# Editing a nanobody against a fructose transporter IIB subunit

The target is the PTS fructose transporter subunit IIB from Bacillaceae: MKQFKVLSICGSGTVTSTMVAEKVKEEMALRGISLTTNTGKPTEALSLAQTGQYDVVVHTSPLPEGDYGIPRISSISCLTGIGEEEFFDEVEETLKSLS

The starting binder is a 126-residue nanobody: QVQLVESGGGLVQAGDSLRLSCAASGRTHIVLIFAWFRQAPGKEREFVAAIGWRRGRTYYADSVRGRFTISKDNAKNTVNLRMNSLKSEDTAIYYCAATSYYDLDYIGRPSLYDYWGQGTQVTVSS

The predicted pose of the binder on its target:
Amino acid sequence: MKQFKVLSICGSGTVTSTMVAEKVKEEMALRGISLTTNTGKPTEALSLAQTGQYDVVVHTSPLPEGDYGIPRISSISCLTGIGEEEFFDEVEETLKSLS
Amino acid sequence: QVQLVESGGGLVQAGDSLRLSCAASGRTHIVLIFAWFRQAPGKEREFVAAIGWRRGRTYYADSVRGRFTISKDNAKNTVNLRMNSLKSEDTAIYYCAATSYYDLDYIGRPSLYDYWGQGTQVTVSS
């Protein structure tokens, strides 16, 4: 079972990006998917993605333009509570396609 | 990068059907959404339809809902647009587009899409 690496990006501070990261980790674990998370700011997102250390970016804020080399999935539904199942379904299917 | 090549355009009569195809190659494993856009002379590029690559969920502009069907073939890395009951208003260059940026609030905006094909002309005569 592969352990995936997820980058959580939020513009308004580490509390929000950590909360999203924990939600994703917890929900994926319930779906049998193991992952680790790290957090970052939008201004770091492109450079962090380009390190090759992450499988997917989840984000609540707009991301700078550029070649990320990995999928980027809006996690705004984790803040609003609207469409969270759709978000988790997309994360799950994206990670599964990498194994 | 991702390369997109459209095919299937042509001249047809109002009421006819036409099938467009988009072949994707390159780093296609990062793509999450495929879409069709179209641009008529003198107009802005407008959203036609989109499909989520993993889960197959489809989205349509109101002007084509019920007439057009977007579909995918993951084995061939292709996305298709079946266009039924064509009208003269459907005359345009049709573009295939793709993105690795999954944000459903922006699915109809060209700025969401990182990769674009060259376009294929569809002309509907009366």

The site of interest on the target comprises a loop stretch (D67, G69, I70, P71), a short strand (R72, I73, S74) and a largely acidic helical face (E86, D89, E90, E93, T94, S97). Numbering runs sequentially along each chain, without an antibody scheme. Every structure and effect on binding here is computed, not measured. Each variant is compared with its parent, the best design so far.

## The binder's three CDR loops

The first variant combines L32T in CDR1 with R57I in CDR2. The starting binder has no reliable modelled placement on the target, so none of its residues has contacts we can trust. Predicted affinity stays about level. Trading a hydrophobic side chain for a small polar one, and a charged one for a hydrophobic one, leaves the placement unresolved. The parent stays.

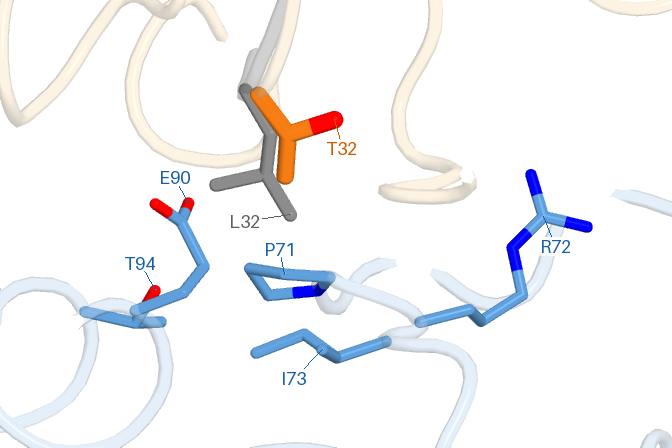
L32T near the target's P71, I73 and T94, with the old side chain in gray, the new one in orange and target residues in blue. Here and below, any dashes link polar atoms that lie close in one sampled model; the text goes by what most predictions agree on, which may be fewer bonds.

Next come R27Y in CDR1 and Y102Q in CDR3, neither replacing a residue with a known partner. With these edits, the binder is predicted to bind less tightly. It gives up a positive charge and moves an aromatic ring from one loop to another, but without a settled pose, contacts cannot explain the loss.

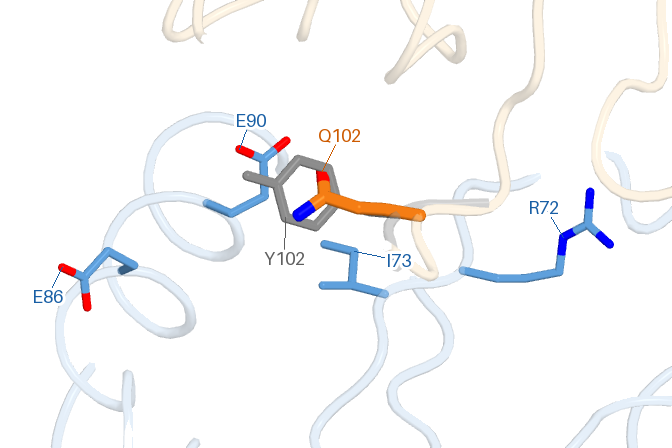
Y102Q with the target's R72, I73, E86 and E90.

R55P in CDR2 and D114T in CDR3 each remove a charge whose partners are unknown. Given this pair, the binder is predicted to bind worse. The pose remains uncertain. Proline restricts the backbone and lacks an amide hydrogen, which may matter as much as the missing charges.

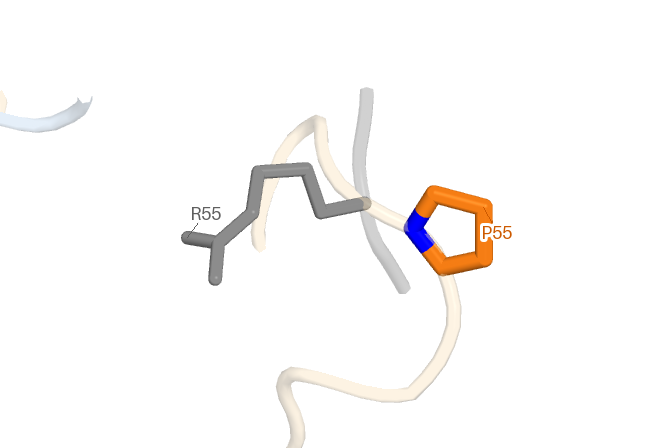
R55P, with the old binder laid onto the new pose and no target residue close enough to draw.

Y101D and Y102R replace neighboring CDR3 tyrosines, again with no established contacts. The pair is predicted to impair binding, and no dependable pose emerges. Charged side chains cost more to bury than aromatic rings, which is one possible reason.

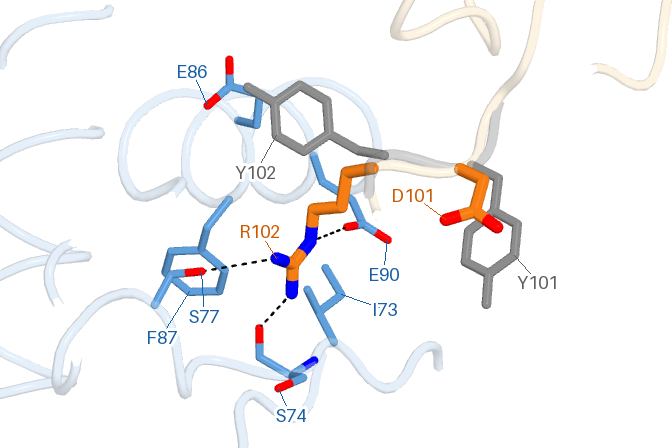
Y101D and Y102R, with the old binder laid onto the new pose, near the target's I73, S74, E86 and E90.

I30T in CDR1 and L104G in CDR3 alter hydrophobic residues whose roles are unresolved. They yield a binder expected to grip less firmly than the parent. Its placement is still unclear, though less nonpolar surface and a more flexible CDR3 could both contribute.

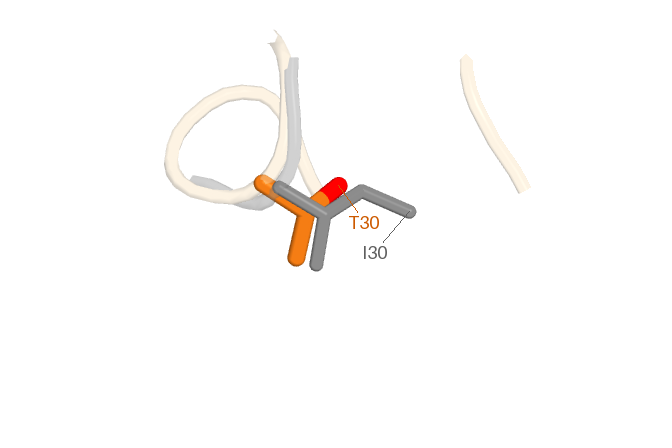
I30T, with the old binder laid onto the new pose and no target residue within drawing range.

L32I reshapes a CDR1 side chain, while R55M swaps a CDR2 arginine for a long, neutral residue. Neither original has an assigned contact. Predicted affinity goes down, with no trustworthy pose. This variant and the one carrying R55P both lose that arginine, but their accompanying edits prevent a firm conclusion.

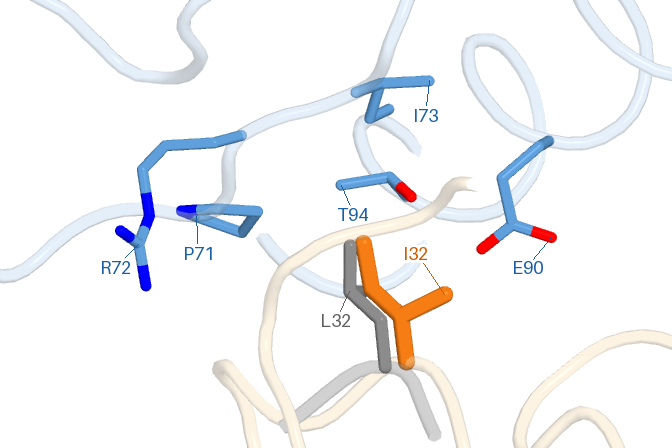
L32I beside the target's P71, I73 and T94.

R54L in CDR2 is paired with Y102N in CDR3, where the original contacts are likewise unknown. With these edits, the modelled binder appears to bind less tightly. It has one fewer positive charge and a small amide in place of a ring, and its unsettled pose cannot tell us which matters.

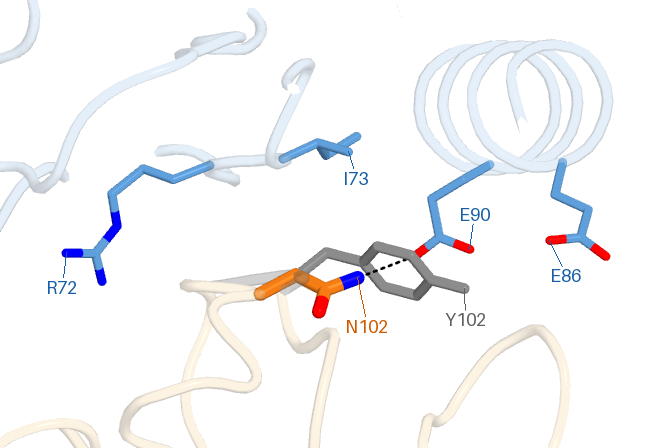
Y102N near the target's R72, I73, E86 and E90.

R54T and Y102H revisit those same unassigned positions. If the binder takes these edits, it is predicted to bind worse, and again it finds no definite placement. Histidine keeps a ring at 102, but that is not enough in this pairing. The starting sequence is still the parent.

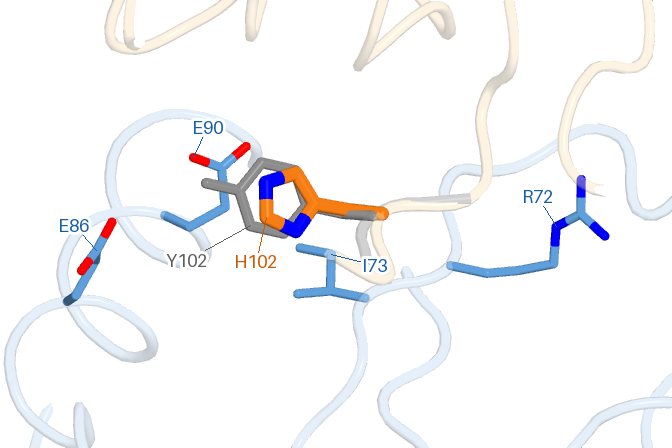
Y102H near the target's R72, I73, E86 and E90.

R57Q neutralizes a CDR2 arginine, and D114E lengthens an acidic CDR3 side chain by one carbon. Neither old residue has a known partner. The pair greatly improves predicted binding, and a well-defined pose appears. The binder's E114 forms a salt bridge with the target's R72, while its Q57 only grazes the target's E86 and E90. Glutamate's extra reach may help, but the edits arrive together and neither can take sole credit. This variant becomes the parent.

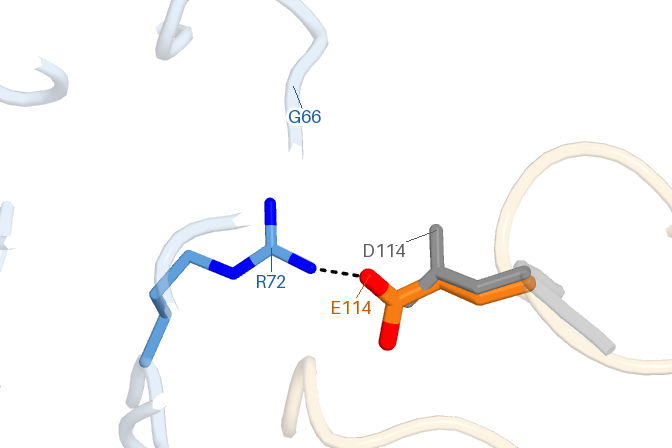
D114E with the target's G66 and R72.

## CDR3 and the target's strand

S100W and Y102E both fall in CDR3. In the parent, S100 hydrogen bonds to the target's R72, including backbone to backbone. Y102 pairs its backbone with the target's R72 and S74, rests against I73 and E90, and hydrogen bonds to E86. The edits yield a binder predicted to grip far less firmly, and the defined pose is lost. Tryptophan may crowd the backbone pairing, while glutamate brings negative charge toward an acidic helix.

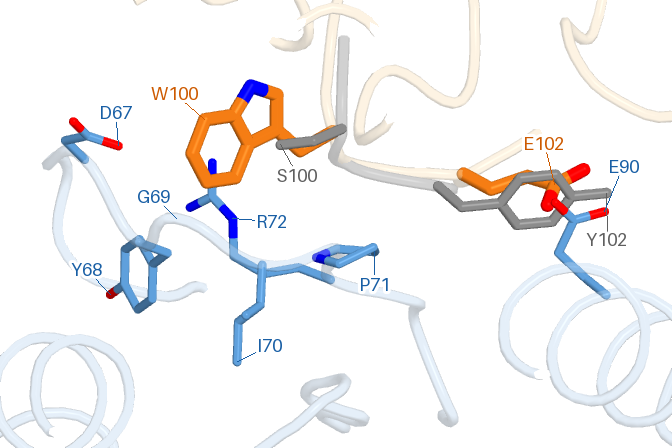
S100W and Y102E with the target's I70, P71, R72 and E90 among the residues drawn.

The next variant combines L32F with S100R. The binder's L32 nestles against the target's P71, I73 and T94, and S100 has its hydrogen bonds to R72. Predicted affinity drops sharply, and the binder no longer docks reliably. Both replacements are larger, so crowding is plausible. An arginine at 100 might also repel the target's R72.

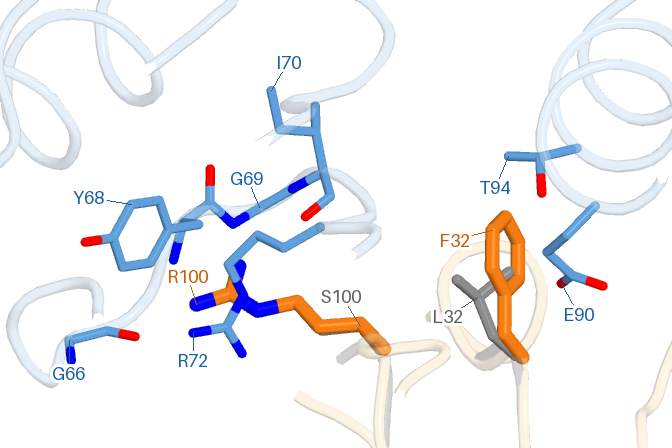
L32F and S100R, with the variant laid onto the earlier design's pose, near the target's I70, R72, E90 and T94.

S100A removes the hydroxyl from the serine bonded to the target's R72. Alongside it, Y101Q replaces a ring lying against the target's H59 and R72. With these edits, the binder is predicted to bind far more tightly. A100 keeps only the backbone hydrogen bonding to R72, and Q101 leans on R72 without reaching H59. Fewer contacts hardly explain a gain, although smaller side chains may let the backbones settle together more easily. Both edits pass into the new parent.

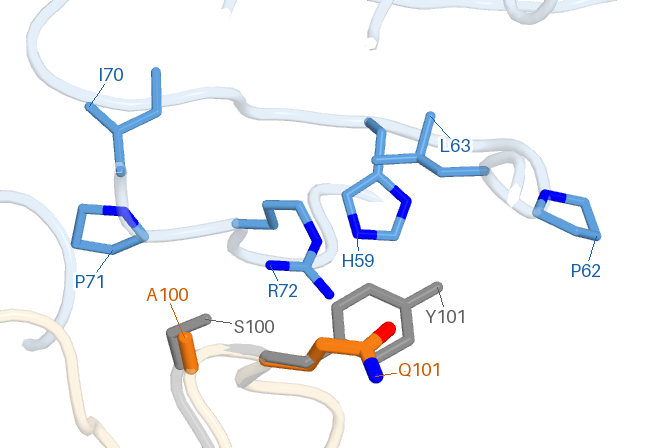
S100A and Y101Q with the target's H59, P71 and R72 among their neighbors.

## The loop and helix flanking the strand

I30L and R55K are both conservative edits. The binder's I30 brushes the target's G69, I70 and P71. Its R55 forms salt bridges with the target's E86 and E90 and lies along D89, E90 and E93. Given this pair, the binder is predicted to bind far worse, so the parent stays. L30 sits more fully against the loop, while K55 touches D89 and E93 and shifts its salt bridge to D89. Lysine keeps the charge but lacks arginine's broad guanidinium group, which may be needed to span E86 and E90.

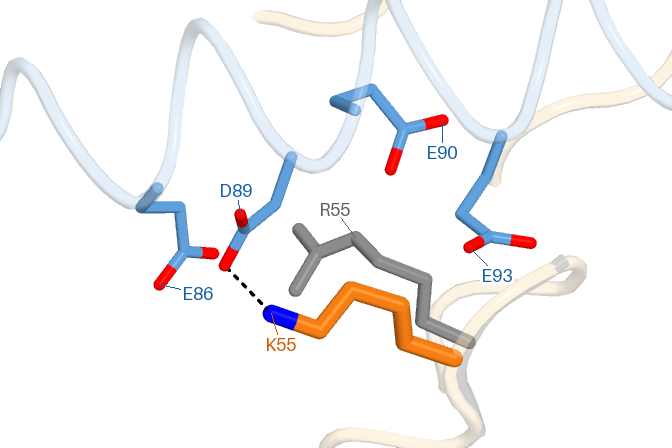
R55K facing the target's E86, D89, E90 and E93.

R27Y returns, now with R55S. In this parent, R27 makes a salt bridge to the target's D67 and a hydrogen bond to the backbone of G69, while R55 engages the acidic helix. The pair severely impairs predicted binding and leaves no dependable pose. Neither tyrosine nor serine can form a salt bridge, so the binder probably loses its hold on both flanks of the strand.

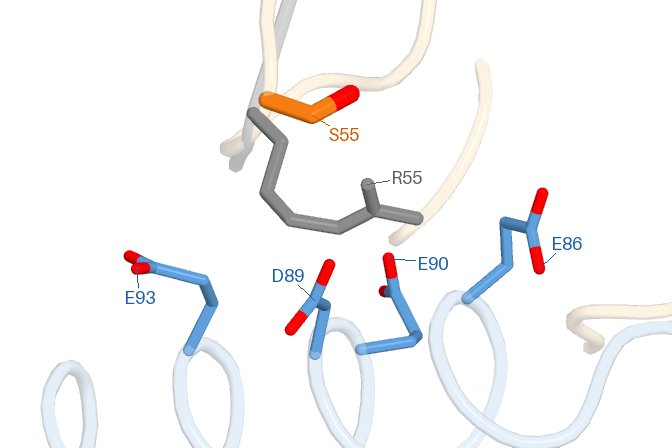
R55S with the target's E86, D89, E90 and E93.

I30T is next combined with A100V. The binder's I30 has only light contact with the target's loop, and A100 pairs its backbone with the target's R72. These edits yield a binder expected to grip much less firmly, and its placement becomes uncertain. Valine branches close to the backbone and may be too wide here. That fits the results with tryptophan and arginine at 100, though I30T has appeared in a weaker variant before and could share the blame.

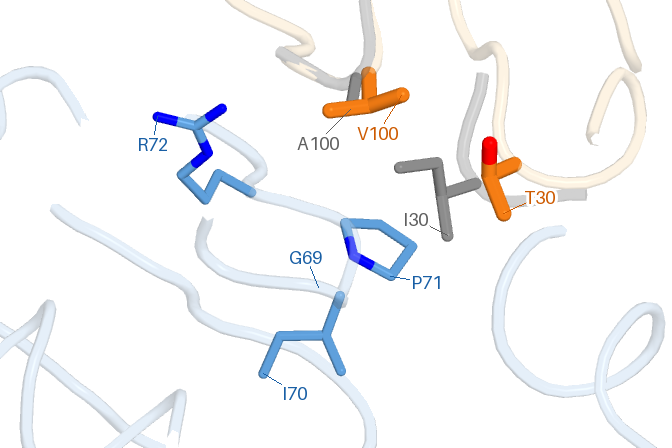
A100V and I30T near the target's G69, I70, P71 and R72.

## Side chains along the strand and helix

Q101V changes a binder residue resting on the target's R72, and E114D shortens the side chain that forms a salt bridge with it. Predicted affinity falls steeply. V101 still touches R72 and D114 still makes the salt bridge, but the binder's L104 loses contact with the target's E86. The shorter side chains may reach R72 only by shifting CDR3, although the contacts offer little explanation for so large a loss. The parent is retained.

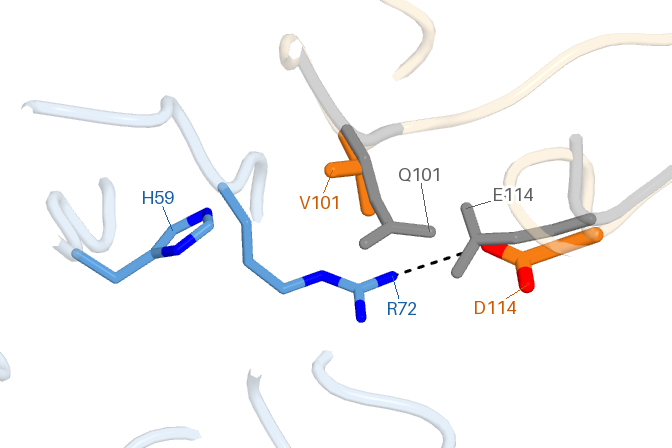
Q101V and E114D with the target's H59 and R72.

Y59L in CDR2 accompanies D103N in CDR3. The binder's Y59 skims the target's E86, and its D103 sits against the target's S74. With these edits, the modelled binder appears to bind less tightly and is set aside. L59 makes no consistent contact, while N103 stays against S74. Either the lost peripheral contact or the lost charge could be responsible.

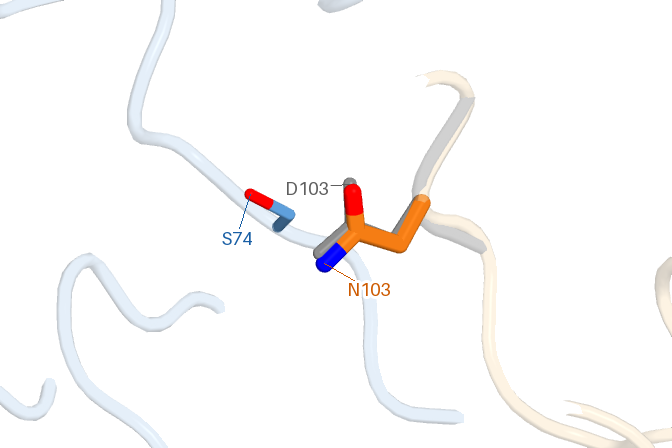
D103N beside the target's S74.

R55Q and Y102L alter the arginine bridging the target's E86 and E90 and the tyrosine linking its strand and helix. If the binder takes both, it is expected to bind far worse, so neither is kept. Q55 makes only a hydrogen bond to E90. L102 preserves the backbone pairing and the contact with I73 and E90, but has no hydroxyl to offer E86. Elsewhere, the binder's R27 loses its salt bridge to D67, R54 its close fit against S97, and L104 its contact with E86. Weakening the hold on the helix may loosen the whole interface.

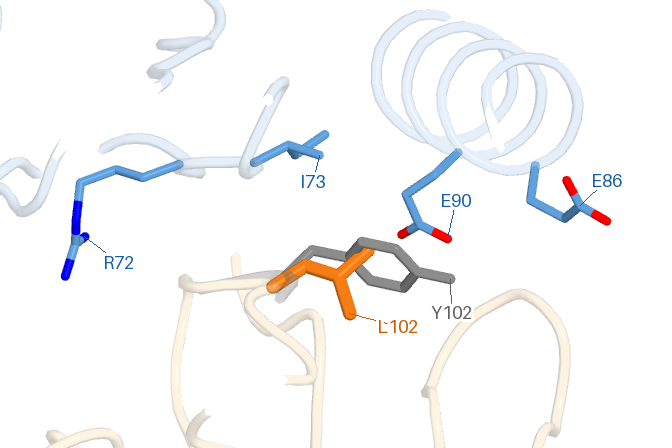
Y102L with the target's R72, I73, E86 and E90.

Q57K adds a positive charge where the binder only grazes the target's E86 and E90. Q101Y restores the original tyrosine in place of a glutamine resting on the target's R72. The pair greatly impairs predicted binding. Yet K57 gains a salt bridge to E86, Y101 touches both H59 and R72, and the binder's I30 settles against P71. These added contacts do not explain the loss. The outcome is consistent with the earlier gains on introducing glutamine at each position, but does not separate their effects.

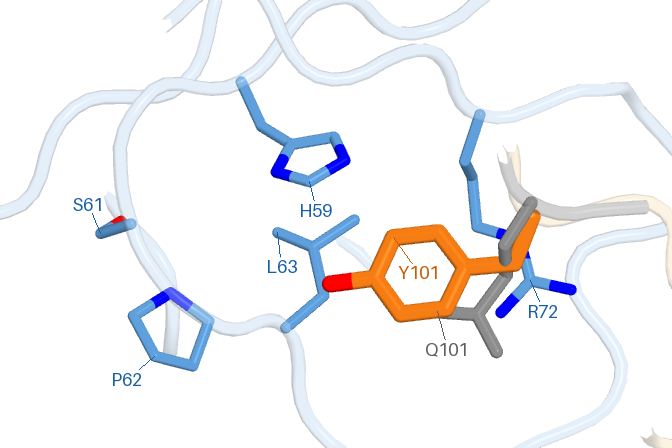
Q101Y with the target's H59, S61, P62, L63 and R72.

## The complete interface

The best design carries R57Q, S100A, Y101Q and D114E. It is predicted to bind far better than the start, in a well-defined pose.

Its sequence is: QVQLVESGGGLVQAGDSLRLSCAASGRTHIVLIFAWFRQAPGKEREFVAAIGWRRGQTYYADSVRGRFTISKDNAKNTVNLRMNSLKSEDTAIYYCAATAQYDLDYIGRPSLYEYWGQGTQVTVSS

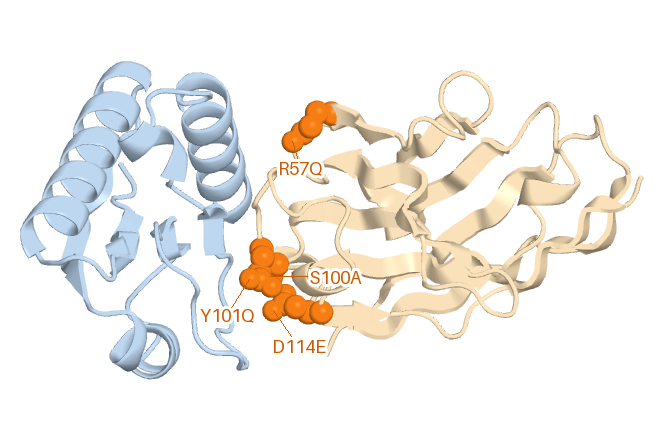
The final complex, with the target in pale blue, the binder in pale orange and side chains that differ from the start as orange spheres.

The predictions favor a binder whose CDR3 runs along the target's strand, with backbone hydrogen bonds from A100 to R72 and from Y102 to R72 and S74. Position 100 seems to need a small side chain. Tyrosine suits 102, where it lies against I73 and E90 and hydrogen bonds to E86. Glutamine at 101 and glutamate at 114 form the favored combination around the target's R72, while the binder's D103 and L104 rest against S74 and E86, respectively.

On the flanks, the models favor arginines: R55 for salt bridges to the target's E86 and E90, R54 against E93 and S97, and R27 for D67 and the G69 backbone. The binder's L32 supplies a moderately sized hydrophobic side chain against P71 and I73, and neutral glutamine is favored at 57.

The predictions argue against bulk or branching at 100, against replacing Y102 or R55 (even with lysine at 55), and against assuming that an added contact means tighter binding. Because every variant carries a pair of edits, each single-position preference remains an inference.